Biochemist: How does an antibody grip a mostly helical surface where greasy aromatic rings lie among charged side chains? That is the problem posed by this site on holo-[acyl-carrier-protein] synthase from Aquifex aeolicus.

The target is: MIGVDIVKNERIKDALERFGDKFLDRIYTKRELEYCYAHCDFLPCLAARWAGKEAVLKAFYTEFKIFLRFKEIEILGNRGRPPTVVINREGVEEILKNYEVIVSLSHERDYSVAVAYIKKKS

The starting Fv, numbered sequentially along each chain, is: VH: EVQLVQSGAEVKKPGSSVKVSCKASGGTLSKVVISWVRQAPGQGLEWMGGILPKFEITNYAQKFQGRVTITADESTSTAYMELSSLRSEDTAVYYCARGTLFSIESEFTSWGQGTLVTVSS VL: NFMLTQPHSVSESPGKTVTISCTRSSGSIGKNNVYWYQQRPGSAPTTVIYRGDKRPSGVPDRFSGSIDSSSNSASLTISGLKTEDEADYYCQSFGSSTNYMVFGGGTKLTVL

The predicted pose of the binder on its target:
């Protein structure tokens, strides 16, 4: 199953200006925040992860009819490697044994995009 | 296209509470911010607080902290503002306003028709 | 914490151009952080400018917004004034530490 999402990076800036740390704490995990704020250009990093969470949420609902919360979807970046997806939700352990959730992120100055792909493990 | 329809006018006594509703017709609350703004007679616009309903994130103006509670019910597409310990200076028209935060079309905002709350002894 | 200051009133003749200023007291006025609302007597406000210079669908192109960084101010300009433009106009910005959303005091526009 495929999910896709695109977001203007400025939307994340707006949410930060309007709601501050309450927004960050509801949406992102500590590990995600630590990674993004280690970069000078943290806003595209946050926006790309937002798009990734939306893409995963859409794909996961379409495949399994389960609505994930944003904080339950963790997108971890490693330098020079594709991001990894961790889903922290009770009751989906059997699904995660049998299915792989893959995300690809991209951004430019104004926009961030993500594609999520759920495939059965071989 | 999205219309915001507020509850009707209310007359209240000092010390009581009022709860004003704001229903979004023709849309959802999943990608919006709802702000509450009041206007005393002959006065300007004053922000009271706002909510991002999808995540239940609220922020309140310092002046109203402790007296205002803003909530939303996504199933009914309705936001609420409750103001407690009413005083005569709380007599105002109370507006809800919608901004779109997380879509390509988020550049548009709309306002409810307003709700007159009169606080008199 | 900041305030937004507007003139109390402005007036101009039909067909002419008026400019309403909005000056920020502290911190830089951000290009994408200014909003303008029109309010006719007895009516709810409506948005005429968002994010400094953008118009919602249905707002005539004779309404325009601009930013002047040197005076730390925003302006709403209405050209080709019509009698229906007679209203109160409010600027608004975000980013106050105690009030997330800040309104200017409002400007009464009279079209004579």
């Amino acid at each position: 199953m495929i999910g896709v999402d695109i977001v203007k990076n400025e939307r994340i800036k707006d949410a930060l200006e309007r709601f501050g740390d309450k927004f960050l704490d509801r949406i992102y995990t500590k590990r995600e925040l630590e990674y993004c704020y280690a970069h000078c250009d943290f806003l595209p990093c946050l926006a790309a992860r937002w798009a990734g969470k939306e893409a995963v949420l859409k794909a996961f609902y379409t495949e399994f009819k389960i609505f994930l919360r944003f904080k339950e979807i963790e997108i971890l970046g490693n330098r020079g490697r594709p991001p990894t997806v961790v889903i922290n939700r009770e009751g989906v352990e059997e699904i995660l044994k049998n299915y792989e959730v893959i995300v690809s992120l991209s951004h430019e100055r104004d926009y961030s995009v993500a594609v999520a792909y759920i495939k059965k493990k071989s | 296209e999205v219309q915001l329809v507020q509850s009707g006018a209310e007359v209240k006594k000092p010390g009581s509470s009022v709860k004003v509703s704001c229903k979004a017709s023709g849309g959802t609350l999943s990608k919006v911010v709802i702000s509450w703004v009041r206007q005393a007679p002959g006065q300007g616009l004053e922000w009271m607080g706002g909510i991002l309903p999808k995540f239940e994130i609220t922020n309140y103006a310092q002046k109203f902290q402790g007296r205002v509670t803003i909530t939303a019910d996504e199933s009914t597409s309705t936001a609420y503002m409750e103001l407690s310990s009413l005083r005569s200076e709380d007599t105002a028209v109370y507006y809800c306003a919608r901004g779109t935060l997380f879509s390509i079309e988020s550049e548009f905002t709309s306002w409810g028709q307003g709700t007159l709350v009169t606080v008199s002894s | 914490n900041f305030m937004l200051t507007q003139p109390h009133s402005v007036s101009e003749s039909p067909g002419k151009t008026v400019t309403i200023s909005c000056t920020r007291s502290s911190g830089s006025i951000g290009k994408n952080n200014v909003y303008w609302y029109q309010q006719r007597p007895g009516s709810a406000p409506t948005t005429v400018i968002y994010r400094g210079d953008k118009r919602p669908s249905g707002v005539p192109d004779r309404f325009s917004g601009s930013i002047d960084s040197s005076s730390n101010s925003a302006s709403l300009t209405i050209s080709g004034l019509k009698t229906e433009d007679e209203a109160d106009y409010y600027c608004q910005s975000f980013g106050s530490s105690t009030n997330y959303m800040v309104f200017g005091g409002g400007t009464k526009l009279t079209v004579l």

Structural biologist: All the structures and binding changes we discuss are computed predictions, not observations.

Biochemist: Say we engineer three VH replacements: I to W at position 57, N to Y at position 59 and L to T at position 101. Gain, loss or no real change?

Structural biologist: I57 rests against target F19, K22, F23 and R26, N59 meets target R18 and F19, and L101 touches target A15. A large predicted loss. No reliable pose emerges, so crowding by the bigger rings is only a guess.

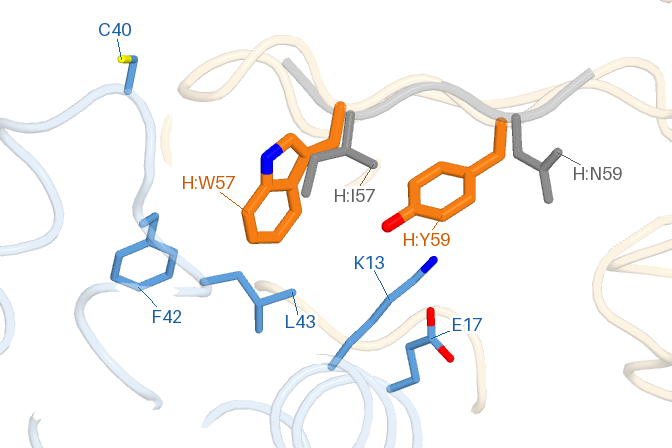
VH I to W at position 57 and N to Y at position 59 near target E17, F42 and L43, with the old binder overlaid on the new pose, old side chains gray, new ones orange and target residues blue. Throughout, dashed lines are the polar contacts of just the one model drawn; the text counts only contacts that most of the models share.

Biochemist: I'm considering ordering VH K to Y at position 54 with L to Q at position 101. Better or worse than the start?

Structural biologist: VH K54 forms a salt bridge with target E54, and L101 touches target A15. Worse; predicted binding drops. The pose is uncertain. Tyrosine cannot keep that bridge, but either replacement could be responsible.

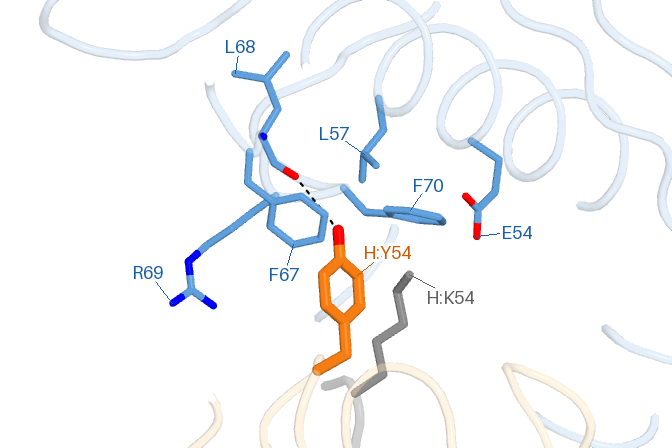
VH K to Y at position 54, with target E54, L57 and F70.

Biochemist: After VL Y to H at position 100, does the binder attach better?

Structural biologist: Y100 lies against target E17 and R18. No, it is predicted to attach less well. Without a dependable pose the cause is unclear, and we keep the start.

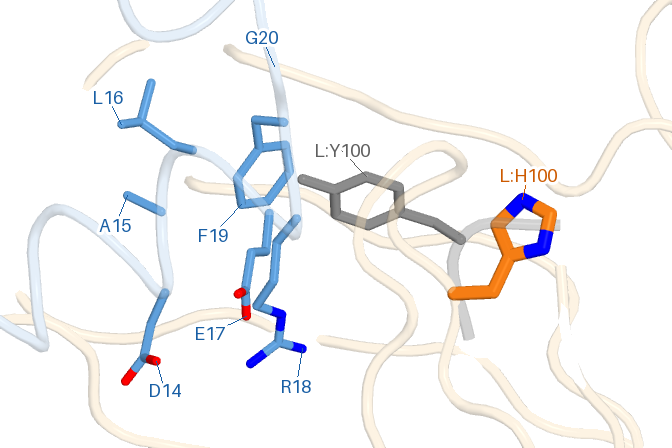
VL Y to H at position 100, with target E17, R18 and F19.

Biochemist: Take VH E to D at position 56 and I to V at position 57, plus VL F to L at position 94. Gain or loss?

Structural biologist: E56 grazes target R26, I57 covers the patch around target F19, and F94 leans on target R18. A large predicted gain, making this the best design so far. D56 makes a backbone hydrogen bond with target R26, V57 keeps isoleucine's partners, and L94 lets go of R18. VH L52 and K54 also reach target F23 and F70, respectively. Smaller side chains may let the loops settle closer, though no single replacement can take the credit.

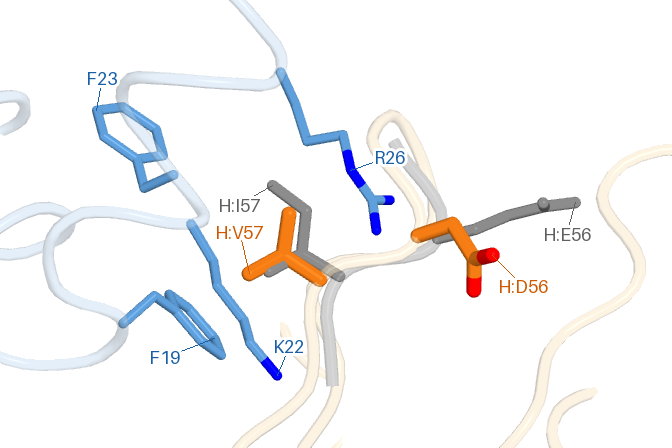
VH I to V at position 57 and E to D at position 56, with target F19, K22, F23 and R26.

Biochemist: From there, is VH F to Y at position 55 with V to L at position 57 better or worse?

Structural biologist: F55 nestles against target I27, W50 and F70, with a backbone hydrogen bond to R26, and V57 covers the target's F19 patch. Predicted binding is far worse, with no trustworthy pose. Both replacements add bulk where space may be tight.

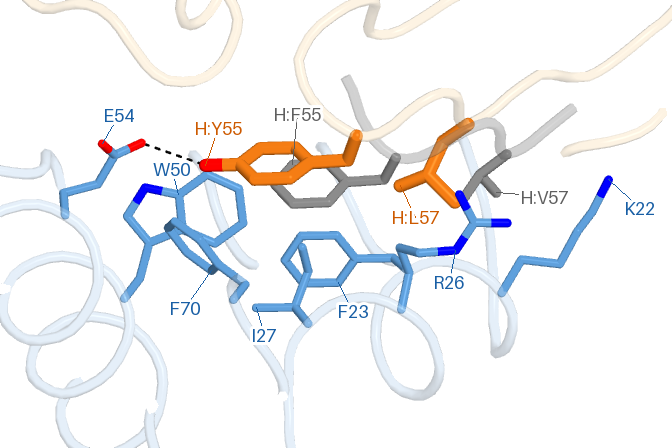
VH F to Y at position 55 and V to L at position 57, with target F23, R26, W50 and F70.

Biochemist: Does it attach better with VH V to L at position 33 and D to Q at position 56, plus VL S to Q at position 97?

Structural biologist: V33 touches target R18 and F19, D56 bonds to target R26, and S97 skims target E17 and R18. No, about as before in the prediction. The pose differs, however: L33 meets target Y37, and Q97 meets target A38, H39 and C40. That says little about tolerance within the original pose, and the variant is set aside.

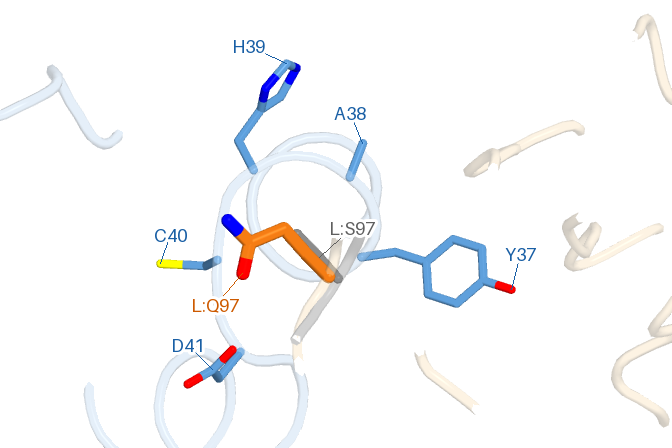
VL S to Q at position 97 near target A38, H39 and C40, with the old binder overlaid on the new pose.

Biochemist: Say we introduce VH K to R at position 54 and VL M to E at position 101. Any change?

Structural biologist: VH K54 pairs with target E54 and touches F70, while M101 has no stable partner. A slight predicted gain, and both carry forward. R54 keeps lysine's contacts, and VL E101 forms a salt bridge with target R18, which loses a hydrogen bond from VH S35. The new charge pair plausibly helps, but its effect isn't isolated.

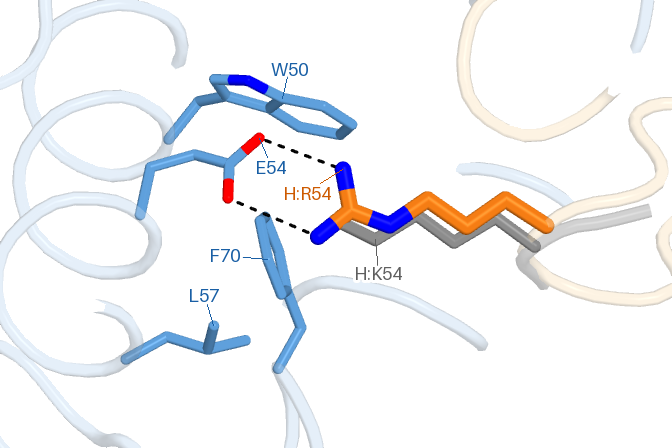
VH K to R at position 54, with target E54 and F70.

Biochemist: Would VH F to Y at position 55 with VL Y to E at position 100 be better or worse to order?

Structural biologist: F55 sits among target R26, I27, W50 and F70, while Y100 now only brushes target E17. Neither; predicted binding is about the same, so we keep neither. Y55 adds hydrogen bonds to target W50 and E54, perhaps just repaying the cost of taking its hydroxyl out of water. E100 finds no lasting contact. Tyrosine's tolerance here casts suspicion on VH L57 in the earlier pair.

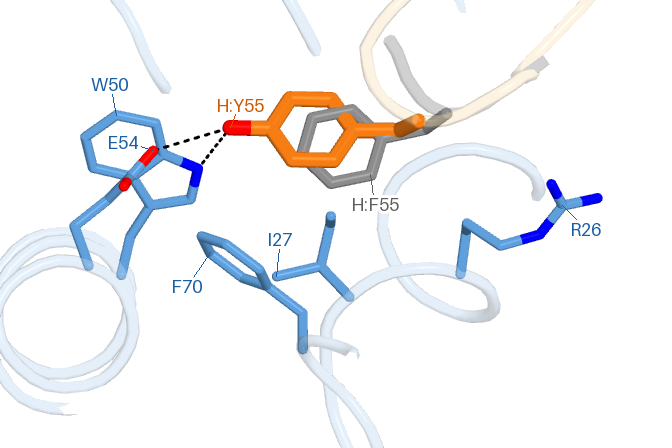
VH F to Y at position 55, with target I27, W50, E54 and F70.

Biochemist: Does VH R to W at position 54 make it attach better?

Structural biologist: R54 bridges to target E54 and rests on F70. No, it is expected to attach less well. Tryptophan reaches target L57, F67 and F70, and VH K31 takes over pairing with E54. Extra hydrophobic contact apparently cannot make up for the positive charge at this position.

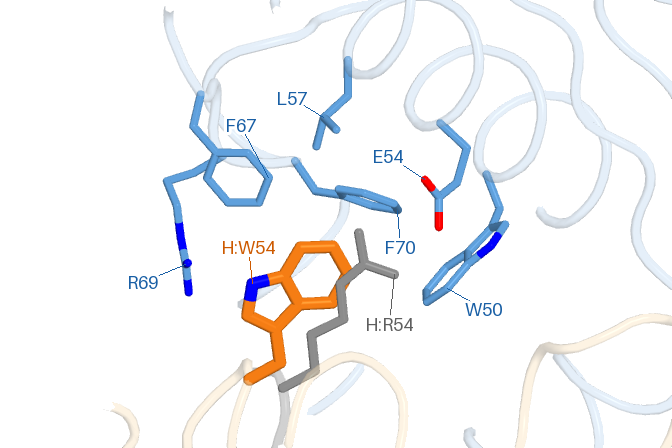
VH R to W at position 54, with target E54, L57, F67 and F70.

Biochemist: Suppose we make VH I to V at position 51. Gain, loss or neither?

Structural biologist: I51 only grazes target F19. No real change is predicted. Valine grazes it too, suggesting the extra carbon matters little. Isoleucine stays.

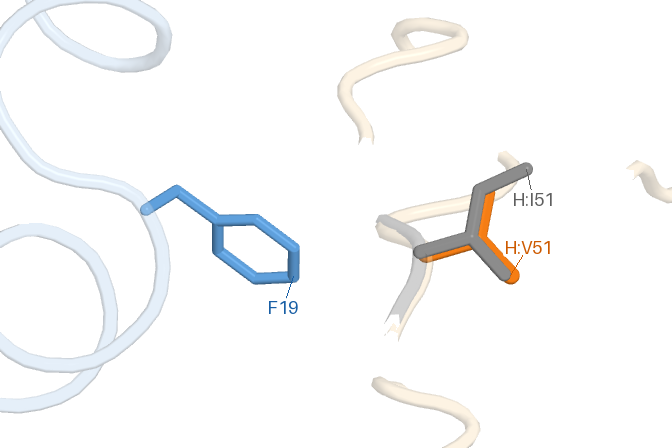
VH I to V at position 51, with target F19.

Biochemist: Is VH E to G at position 107 with VL N to P at position 33 better or worse than the best design so far?

Structural biologist: E107 forms a salt bridge with target R11, and N33 hydrogen-bonds to target E17. Worse; computed binding drops. Glycine makes no stable contact, and proline merely skims target E10, D14 and E17. Losing either polar link could explain it.

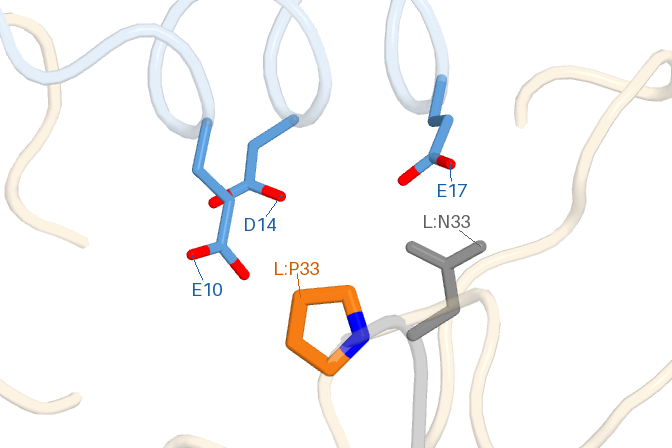
VL N to P at position 33, with target E10, D14 and E17.

Biochemist: After VH S to D at position 106, does it attach better?

Structural biologist: S106 has no consistent target partner. Yes, it is predicted to attach better, and this becomes the best design so far. D106 forms salt bridges with target K8 and R11. Placing an acid beside two positive groups seems to outweigh the lost bridge between VL R51 and target E10.

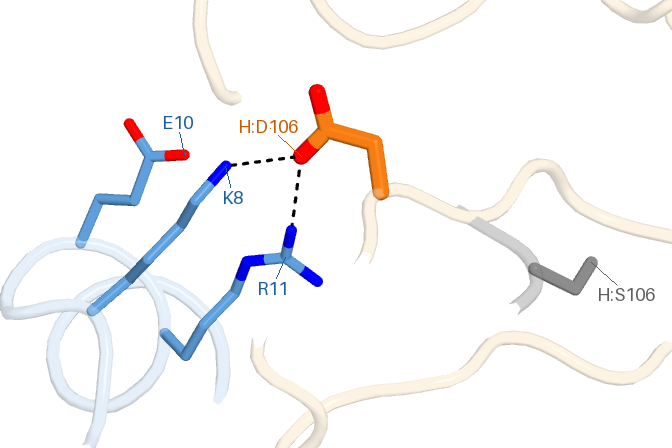
VH S to D at position 106 near target K8, E10 and R11, with the old binder overlaid on the new pose.

Biochemist: Say we combine VH R to I at position 54 with VL N to P at position 33 and Y to Q at position 100. Gain or loss?

Structural biologist: R54 holds target E54 and F70, N33 brushes target E17, and Y100 lies on target R18. Probably a loss, as modelled. I54 and Q100 have no steady partners, and P33 just reaches target D14. That fits a preference for a cation at VH position 54, though the other replacements may contribute.

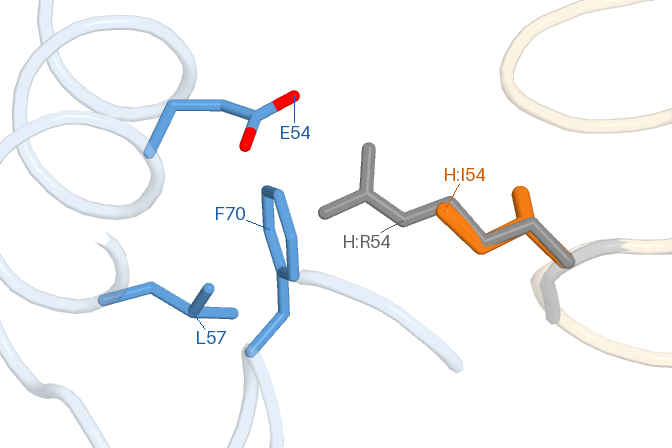
VH R to I at position 54, with target E54, L57 and F70.

Biochemist: What about ordering VH G to V at position 50 with F to M at position 55? Better or worse?

Structural biologist: G50 scarcely reaches target F19, and F55 sits against target I27, W50 and F70. Far worse; predicted binding falls sharply. Methionine keeps those partners and V50 presses on F19, but VH V33, R54 and V57 each lose some packing. Valine may wedge the surfaces apart, or methionine may fit less snugly than a flat ring.

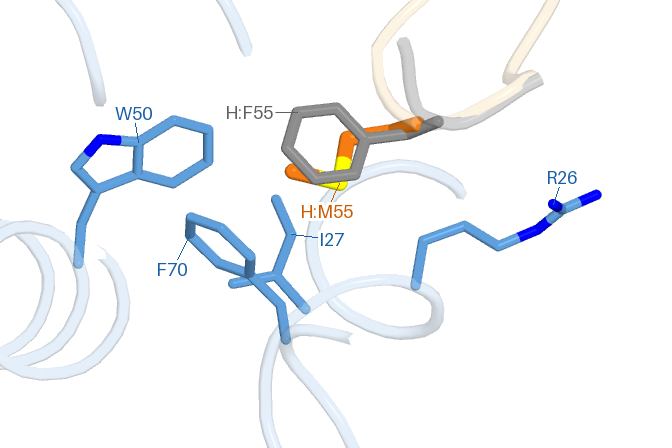
VH F to M at position 55, with target R26, I27, W50 and F70.

Biochemist: Does it attach better after VH N to L at position 59, with VL N to K at position 33 and L to K at position 94?

Structural biologist: N59 hydrogen-bonds to the backbone of target R18 and touches F19, N33 brushes target E17, and L94 leans on R18. No, the prediction is weaker attachment. K33 gains a salt bridge with E17, but L59 cannot make asparagine's hydrogen bond, and K94 puts positive charge beside R18. Those costs may outweigh the bridge.

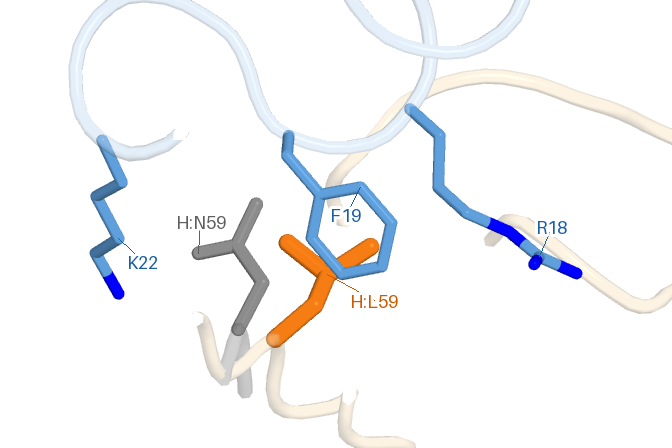
VH N to L at position 59, with target R18, F19 and K22.

Biochemist: Say we engineer VH G to L at position 99. Gain, loss or no real change?

Structural biologist: G99 makes no lasting target contact. A predicted gain, and it is kept. Leucine only grazes target D14 and R18, while VL Y35 gains a hydrogen bond to D14 and VH F102 loses contact with target R11 and I12. Replacing flexible glycine may steady the loop, but the contacts don't clearly explain the gain.

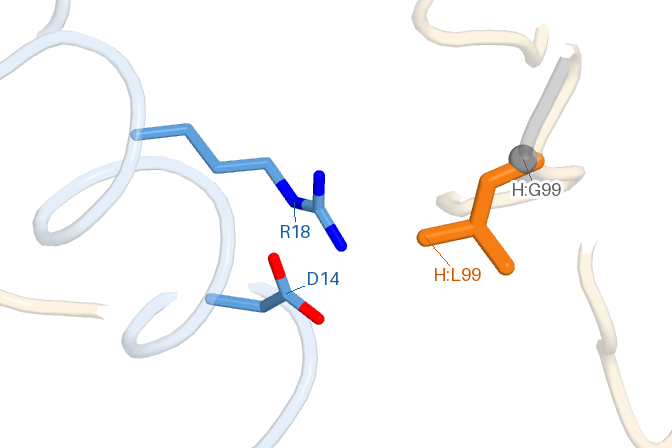
VH G to L at position 99, with target D14 and R18.

Biochemist: Which design ranks highest overall?

Structural biologist: That one, predicted to bind far better than the start. It carries VH R54, D56, V57, L99 and D106, with VL L94 and E101.

Its sequence is: VH: EVQLVQSGAEVKKPGSSVKVSCKASGGTLSKVVISWVRQAPGQGLEWMGGILPRFDVTNYAQKFQGRVTITADESTSTAYMELSSLRSEDTAVYYCARLTLFSIEDEFTSWGQGTLVTVSS VL: NFMLTQPHSVSESPGKTVTISCTRSSGSIGKNNVYWYQQRPGSAPTTVIYRGDKRPSGVPDRFSGSIDSSSNSASLTISGLKTEDEADYYCQSLGSSTNYEVFGGGTKLTVL

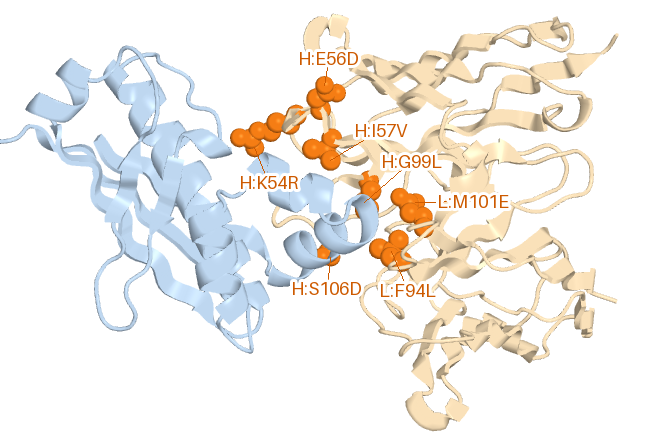
The whole final complex, with the target pale blue, the binder pale orange and side chains that differ from the start as orange spheres.

Biochemist: So what does this target want from a binder?

Structural biologist: The predictions favor a hydrophobic center bordered by matched charges. An aromatic ring at VH position 55 meets target I27, W50 and F70, while VH V33, L52, V57, L101 and F102 cover the surface around target A15, F19 and F23. VH D56 and N59 supply hydrogen bonds, and leucine is favored over glycine at VH position 99.

Around that center, they favor a cation at VH position 54 for target E54, acids at VH positions 106 and 107 for target K8 and R11, and perhaps an acid at VL position 101 for target R18.

They argue against giving up the charge at VH position 54 and against histidine at VL position 100. Less certainly, because those replacements come in combinations, they discourage extra bulk at VH positions 50 and 57, polar residues at VH position 101, proline at VL position 33 and positive charge beside target R18.